The target is a RelE family toxin of a type II toxin-antitoxin system from Rhodoluna limnophila.

Target sequence: MPQYTVEYRASAQRALLTELPLKIALAAEAFINGPLRENPQRVGKKLGKEFSRLWSARLATYRIIYEIREEQIVIVVVDVRHRAHVYAARRITG

Starting nanobody, numbered sequentially along the chain: QVQLVESGGGLVQAGGSLRLSCAASGALSGFFLMTWFRQAPGKEREFVAAVMISGGVTTYLPSVKGRFTISRDNAKNTVYLQMSSLKPEDTAVYYCGGLAKDSTSDGNEYDYWGQGTQVTVSS

Modelled complex:
Amino acid sequence: MPQYTVEYRASAQRALLTELPLKIALAAEAFINGPLRENPQRVGKKLGKEFSRLWSARLATYRIIYEIREEQIVIVVVDVRHRAHVYAARRITG
Amino acid sequence: QVQLVESGGGLVQAGGSLRLSCAASGALSGFFLMTWFRQAPGKEREFVAAVMISGGVTTYLPSVKGRFTISRDNAKNTVYLQMSSLKPEDTAVYYCGGLAKDSTSDGNEYDYWGQGTQVTVSS
Repeated sequence: MPQYTVEYRASAQRALLTELPLKIALAAEAFINGPLRENPQRVGKKLGKEFSRLWSARLATYRIIYEIREEQIVIVVVDVRHRAHVYAARRITG
Repeated sequence: QVQLVESGGGLVQAGGSLRLSCAASGALSGFFLMTWFRQAPGKEREFVAAVMISGGVTTYLPSVKGRFTISRDNAKNTVYLQMSSLKPEDTAVYYCGGLAKDSTSDGNEYDYWGQGTQVTVSS
């Protein structure tokens, strides 16, 4: 059974529902509610630097950016963005 | 094979309200995404609102945000679009589209579409 509850920040909501190609959005949802939910530390890596509370998991040329709130047992999906934009992209504010 | 049927359209004066329904012949839990689009004569189809069936996350076309609300009732296998403060520019045929969780399409098409319901807002 999945251990974590998944929440979505506004930028992740927009990506999944309108901005991403439909096939990428579908694959991202499946990954988020499957492998990511089951073991978020295993499937991703911490970003580091100014994004030290954030994690990144791979999905083709895209990255799923998330935060793990261990006390609440919640994964907060912050964004889904192209690999090239993870560190050079705009501030991740949620 | 799932079928989607829209209803609830009609003629309404500006400022009025309508609730559209998109009834699915199968369980909503089989869908990832249910979306309302609209198309006025001579114009391209325009995104209006979407709901992610798992979790109920929604997003809206900016010009309708605050006036329209998308929702779902999993027990009735129905997605709704509550429209209020209607304007003449909202006049269009409204369609619902569904993207299944197990979709095998090659990417950028919804799996199911309804036939549409006409909304006409008079001044």

Every structure and outcome described here is a computational prediction, and none has been measured.

The mutation L99R, in the nanobody's CDR3, has a positive predicted effect. The starting design has no reliable placement on the toxin, whereas the mutant settles with R99 against target L22. Arginine can plausibly lay its hydrocarbon stem on a leucine while keeping its charged tip in water. This mutant becomes the parent, the design on which further mutations are made and against which they are judged.

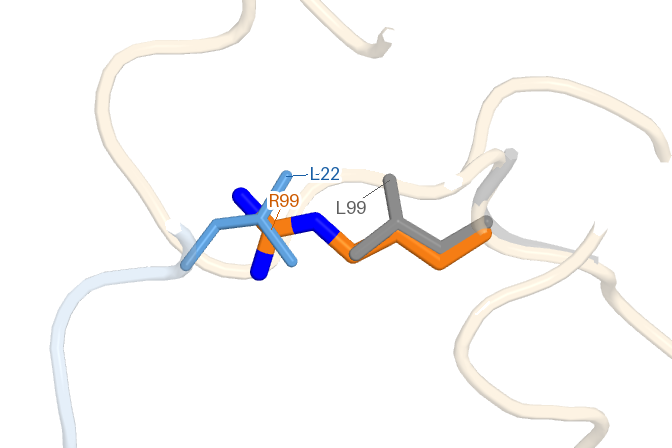
L99R beside target L22, with the old binder laid onto the new pose, the old side chain in gray, the new one in orange and the target's residue in blue. Dashes in these pictures mark polar contacts in a single prediction; only those that persist from model to model count as bonds in the text.

V57A, in CDR2, ranks far lower than the parent. Valine rests against Y8, on a target strand, and against Q13 and L17, on a target helix. With alanine the model finds no dependable binding mode, perhaps because a lone methyl group cannot span this patch.

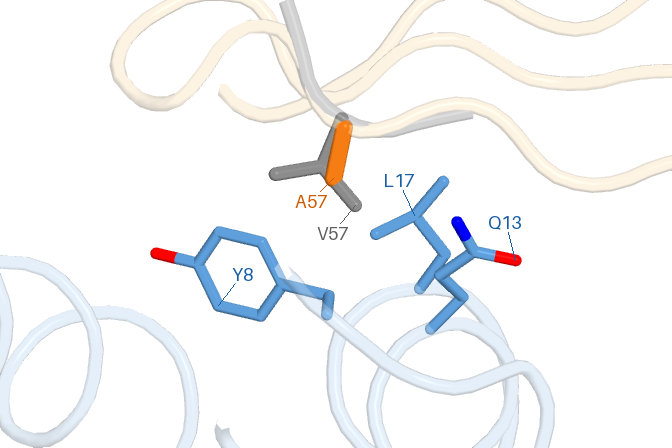
V57A laid onto the parent's pose, with target Y8, Q13 and L17.

R99W gives a much poorer predicted binder. The arginine lies against target L22, but the tryptophan mutant cannot be placed with confidence. Since leucine also fails to give a clear pose here, hydrophobicity alone seems insufficient, and the position may need arginine's flexible reach or polar end.

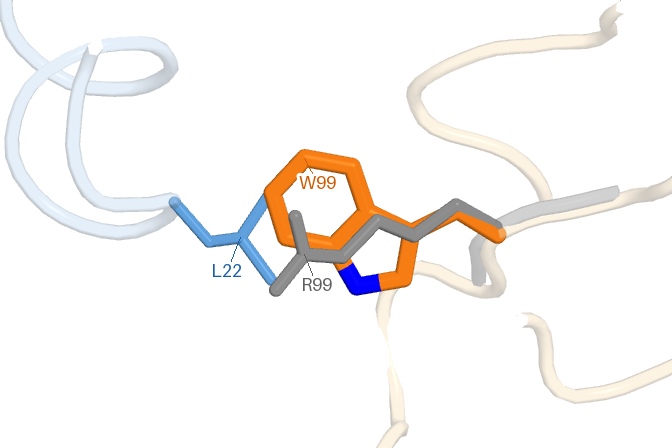
R99W laid onto the parent's pose, with target L22.

For V57Y the predicted effect is strongly negative. Valine's fit against target Y8, Q13 and L17 gives way to an uncertain pose. Taken with the alanine result, this suggests a space of limited size, which a methyl underfills and a phenol ring overfills.

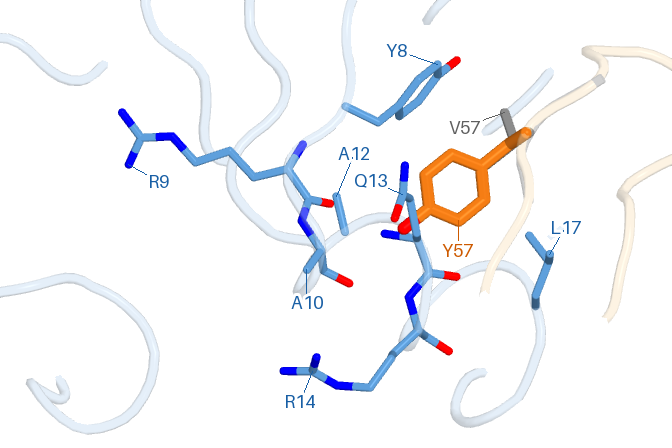
V57Y laid onto the parent's pose, with target Y8, R9, A10, A12, Q13, R14 and L17.

The CDR2 mutant S54G ranks worse. Serine forms a hydrogen bond to E29, on a target helix, and the glycine mutant has no well-defined docking. Glycine removes the hydroxyl and allows the loop more freedom, and either change could contribute.

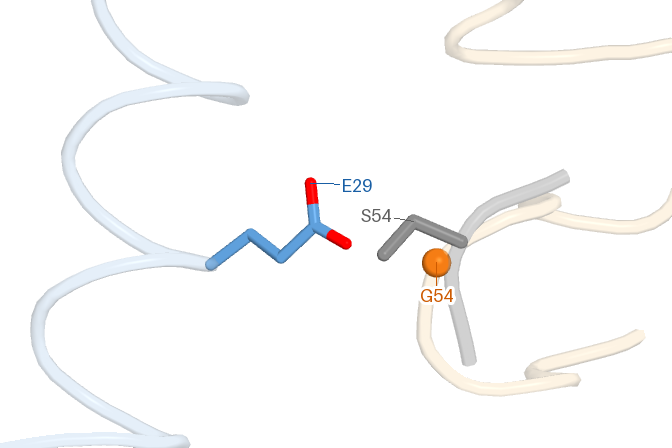
S54G with target E29.

S54H is far less likely to bind, by the model. The serine's hydrogen bond to target E29 goes, and no convincing arrangement takes its place. Histidine can donate a hydrogen bond in principle, but its rigid ring may be too bulky to do so here.

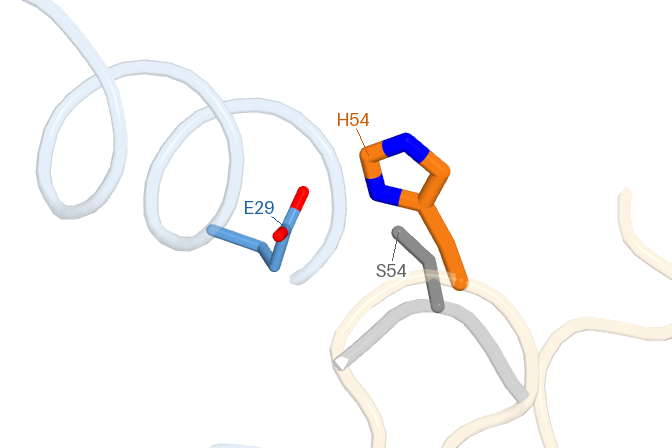
S54H with target E29.

A50Q, also in CDR2, ranks much lower. Alanine only grazes target L17, and with glutamine the complex loses its defined pose. A light contact need not mean spare room: the longer, polar side chain probably crowds the space where the target leucine sits.

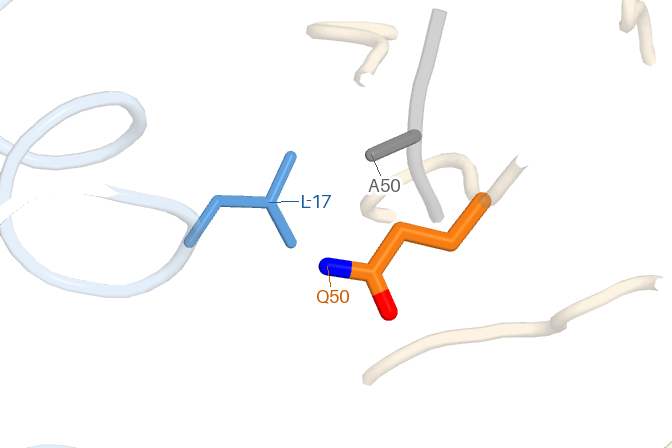
A50Q with target L17.

In CDR3, K101Y has a large negative predicted effect. Lysine just brushes target L22 and L26, and the tyrosine mutant is not reliably positioned. An aromatic ring might seem a good partner for leucines, and the lysine's faint contacts do not explain so large a drop.

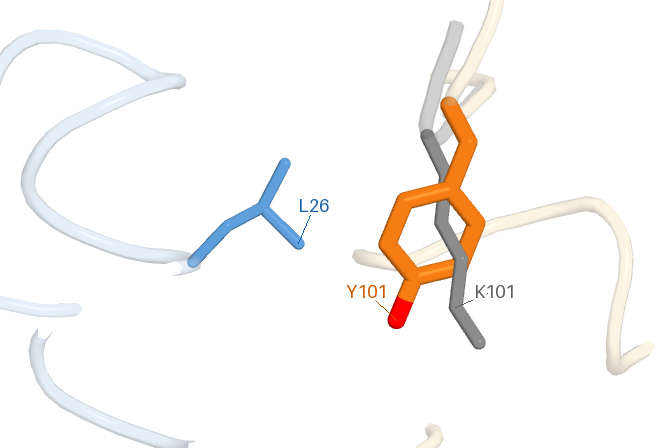
K101Y laid onto the parent's pose, with target L26.

The CDR1 mutation F32H makes a far poorer predicted binder. Phenylalanine covers L22, A25 and L26, a nonpolar face of a target helix, while histidine leaves the binding mode unresolved. Its smaller, more polar ring is presumably a poor match for a surface with no side chains that can form hydrogen bonds.

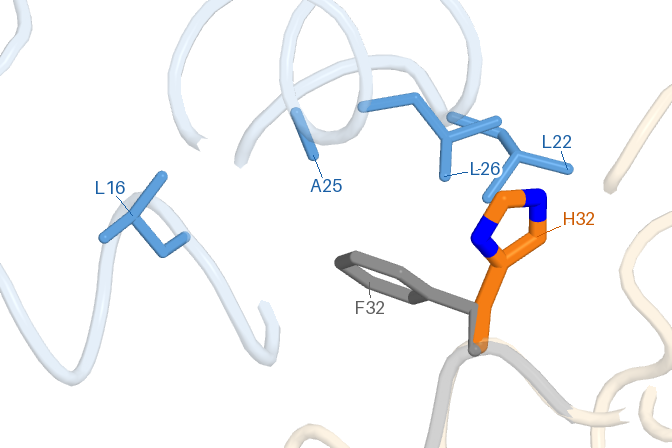
F32H laid onto the parent's pose, with target L16, L22, A25 and L26.

At the neighboring position, L33F ranks far worse. The binder's leucine sits against target L17, and the phenylalanine mutant has no trustworthy placement. Binder A50 and V57 also meet L17, so a larger ring may not fit into this shared space.

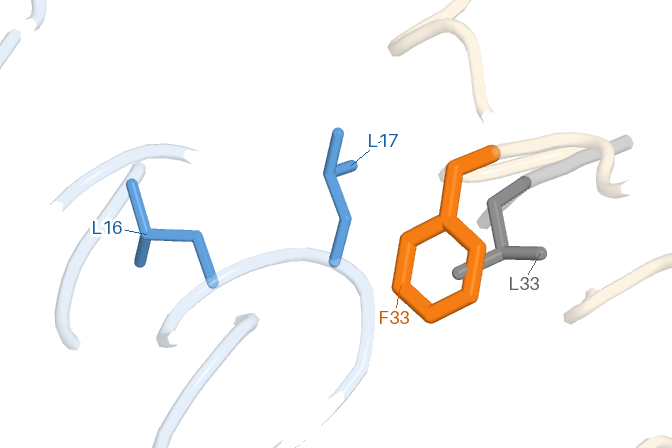
L33F with target L16 and L17.

F32Y ranks lower than the parent. Phenylalanine's contact with target L22, A25 and L26 is replaced by a pose too uncertain to interpret. The only addition is a hydroxyl, which may be costly to take out of water beside this nonpolar patch.

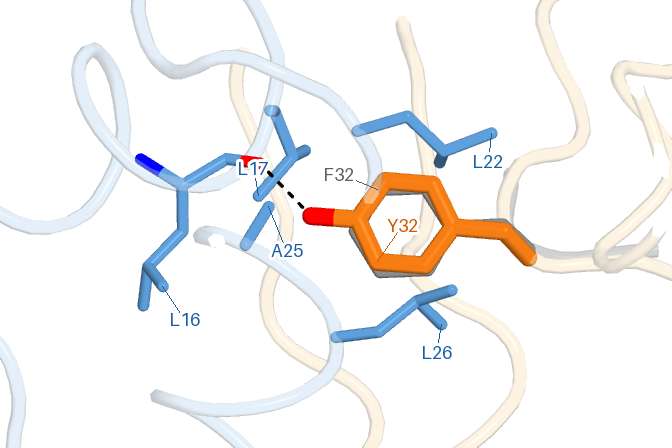
F32Y with target L16, L17, L22, A25 and L26.

S54N is a better predicted binder. Serine's hydrogen bond to target E29 becomes only a glancing contact from asparagine, so the contacts do not account for the gain. Given the glycine and histidine results, a compact polar side chain appears to suit the site. N54 joins R99 in the new parent.

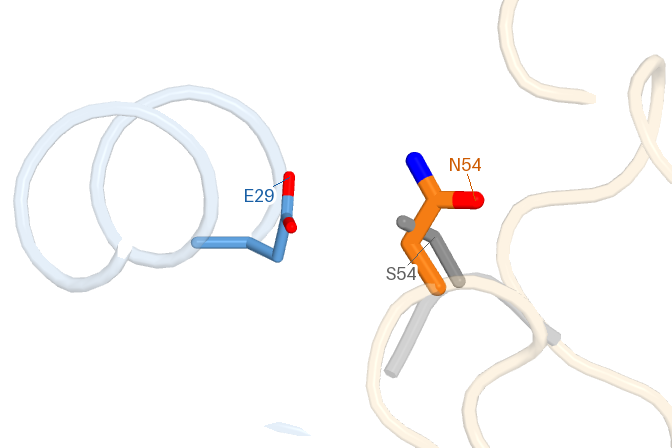
S54N with target E29.

F32Y, now made on the parent carrying N54, ranks worse. This time the pose is clear: tyrosine keeps phenylalanine's contacts with target L22, A25 and L26 and adds a hydrogen bond to the backbone of target L16. An extra hydrogen bond is not necessarily a net gain, and this one may not repay the hydroxyl's loss of water.

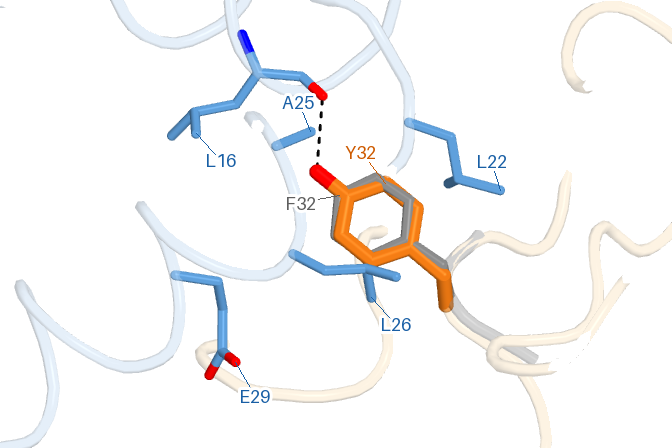
F32Y with target L16, L22, A25, L26 and E29.

The predicted effect of L33P is strongly negative. Leucine touches target L17, whereas the proline mutant finds no settled position. Proline restricts the backbone and removes its amide hydrogen, which could distort CDR1 right beside F32.

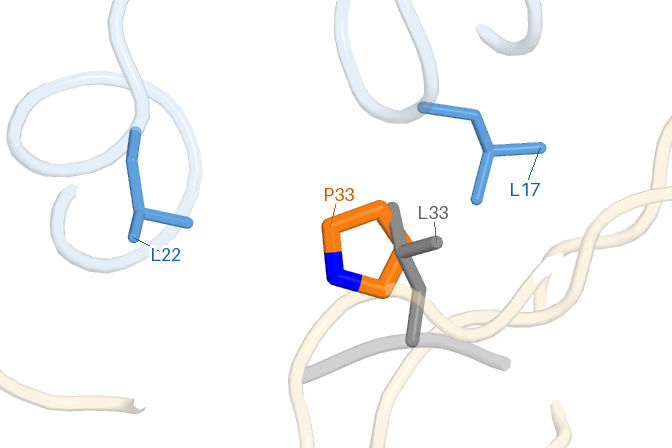
L33P with target L17 and L22.

V57F is much less likely to bind, by the model. Valine nestles against target Y8, Q13 and L17, but phenylalanine yields no credible complex. Because this ring fails as tyrosine's does, bulk or shape is a likelier cause than the hydroxyl.

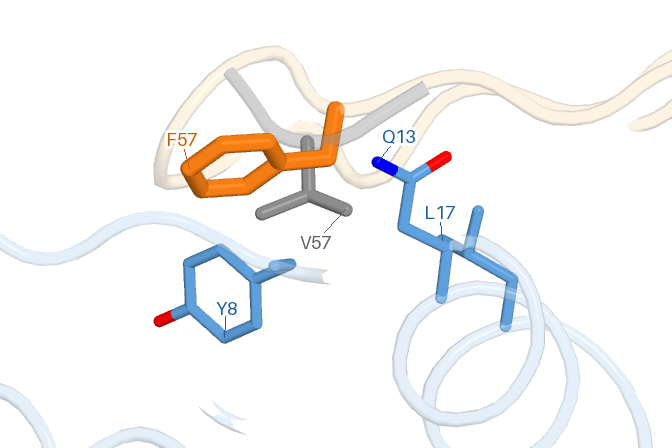
V57F with target Y8, Q13 and L17.

A50F ranks far below the parent. Alanine's slight touch on target L17 gives way to an ill-defined pose. A polar and a nonpolar enlargement have now both fared badly, which points to a lack of room at this position.

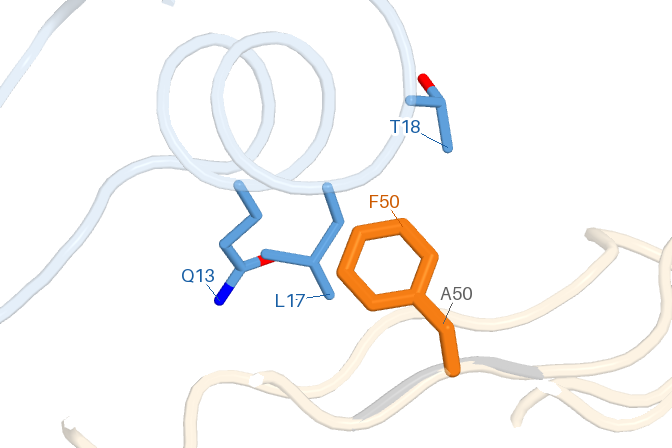
A50F laid onto the parent's pose, with target Q13, L17 and T18.

F32M gives a much poorer predicted binder. Phenylalanine lies across target L22, A25 and L26, and with methionine the model cannot settle on a pose. Methionine is nonpolar too, but its flexible chain probably cannot stand in for a broad, rigid ring.

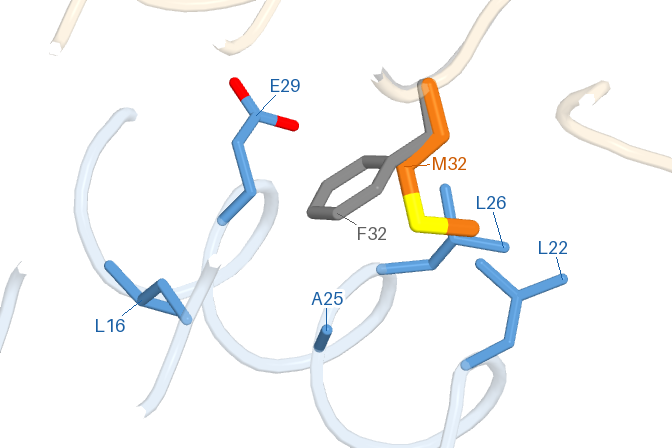
F32M laid onto the parent's pose, with target L16, L22, A25, L26 and E29.

L33N ranks far higher. Asparagine rests on target L17 as leucine does, but the contacts around it shift. Binder A50 now presses against L17, R99 gains a hydrogen bond to the L17 backbone, and V57 loses its contact with that residue. A slightly smaller side chain may let the target helix seat differently, without the bulk of phenylalanine or the backbone constraint of proline. N33 is carried forward with N54 and R99 as the parent.

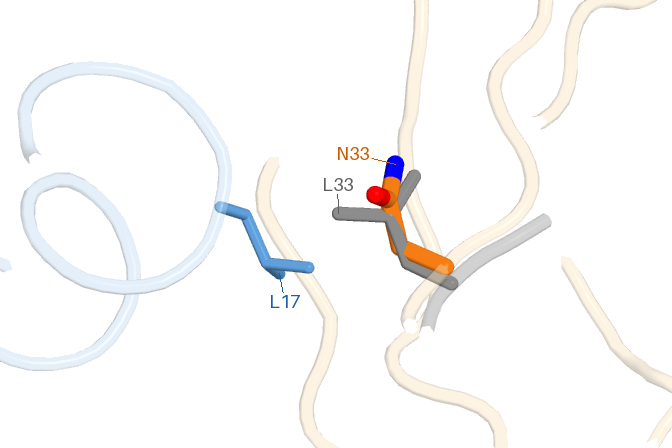
L33N with target L17.

F32L has a negative predicted effect. Leucine keeps the contacts with target L22, A25 and L26. Elsewhere, binder M52 gains contact with target L16, N54 packs against target E29, and R99 forms a hydrogen bond to the backbone of target L16. These additions do not explain the lower rank, although leucine may cover the nonpolar patch less well than the flat ring. The parent keeps F32.

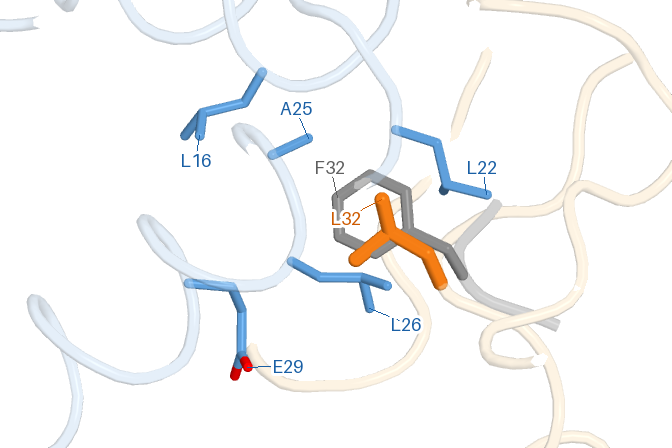
F32L with target L16, L22, A25, L26 and E29.

The best design overall carries L33N, S54N and L99R. It ranks far above the start and has a confidently predicted interface.

Final sequence: QVQLVESGGGLVQAGGSLRLSCAASGALSGFFNMTWFRQAPGKEREFVAAVMINGGVTTYLPSVKGRFTISRDNAKNTVYLQMSSLKPEDTAVYYCGGRAKDSTSDGNEYDYWGQGTQVTVSS

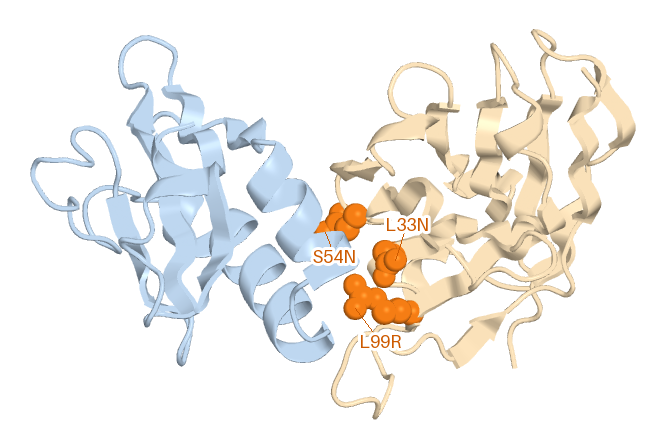
The whole final complex, with the target in pale blue, the binder in pale orange and the side chains that differ from the start as orange spheres.

The predictions favor a binder that fits closely around target L17 and covers the nearby nonpolar face of L22, A25 and L26. On that face they prefer phenylalanine at binder position 32 to tyrosine, leucine, histidine or methionine. Around L17 they favor compact side chains, with asparagine at 33 and alanine at 50. Valine at 57 suits target Y8 and Q13, where both a smaller side chain and aromatic ones fare badly.

The favored polar residues are arginine at 99, which lies on target L22 and forms a hydrogen bond to the L17 backbone, and asparagine at 54, which in the final model forms a hydrogen bond to target E29. Lysine at 101, against target L26, is preferred to tyrosine. Other binder residues complete the modelled interface, though their preferences are untested: M52 meets target L17 and E29, T59 meets Q13, R14 and L17, framework F47 rests on T18, and N108 forms a hydrogen bond to the T18 backbone.

The predictions disfavor aromatic rings at binder positions 33, 50, 54, 57, 99 and 101, as well as proline at 33, glutamine at 50 and glycine at 54. On this target they appear to reward a side chain of the right size and shape more than added hydrophobic bulk or added contacts.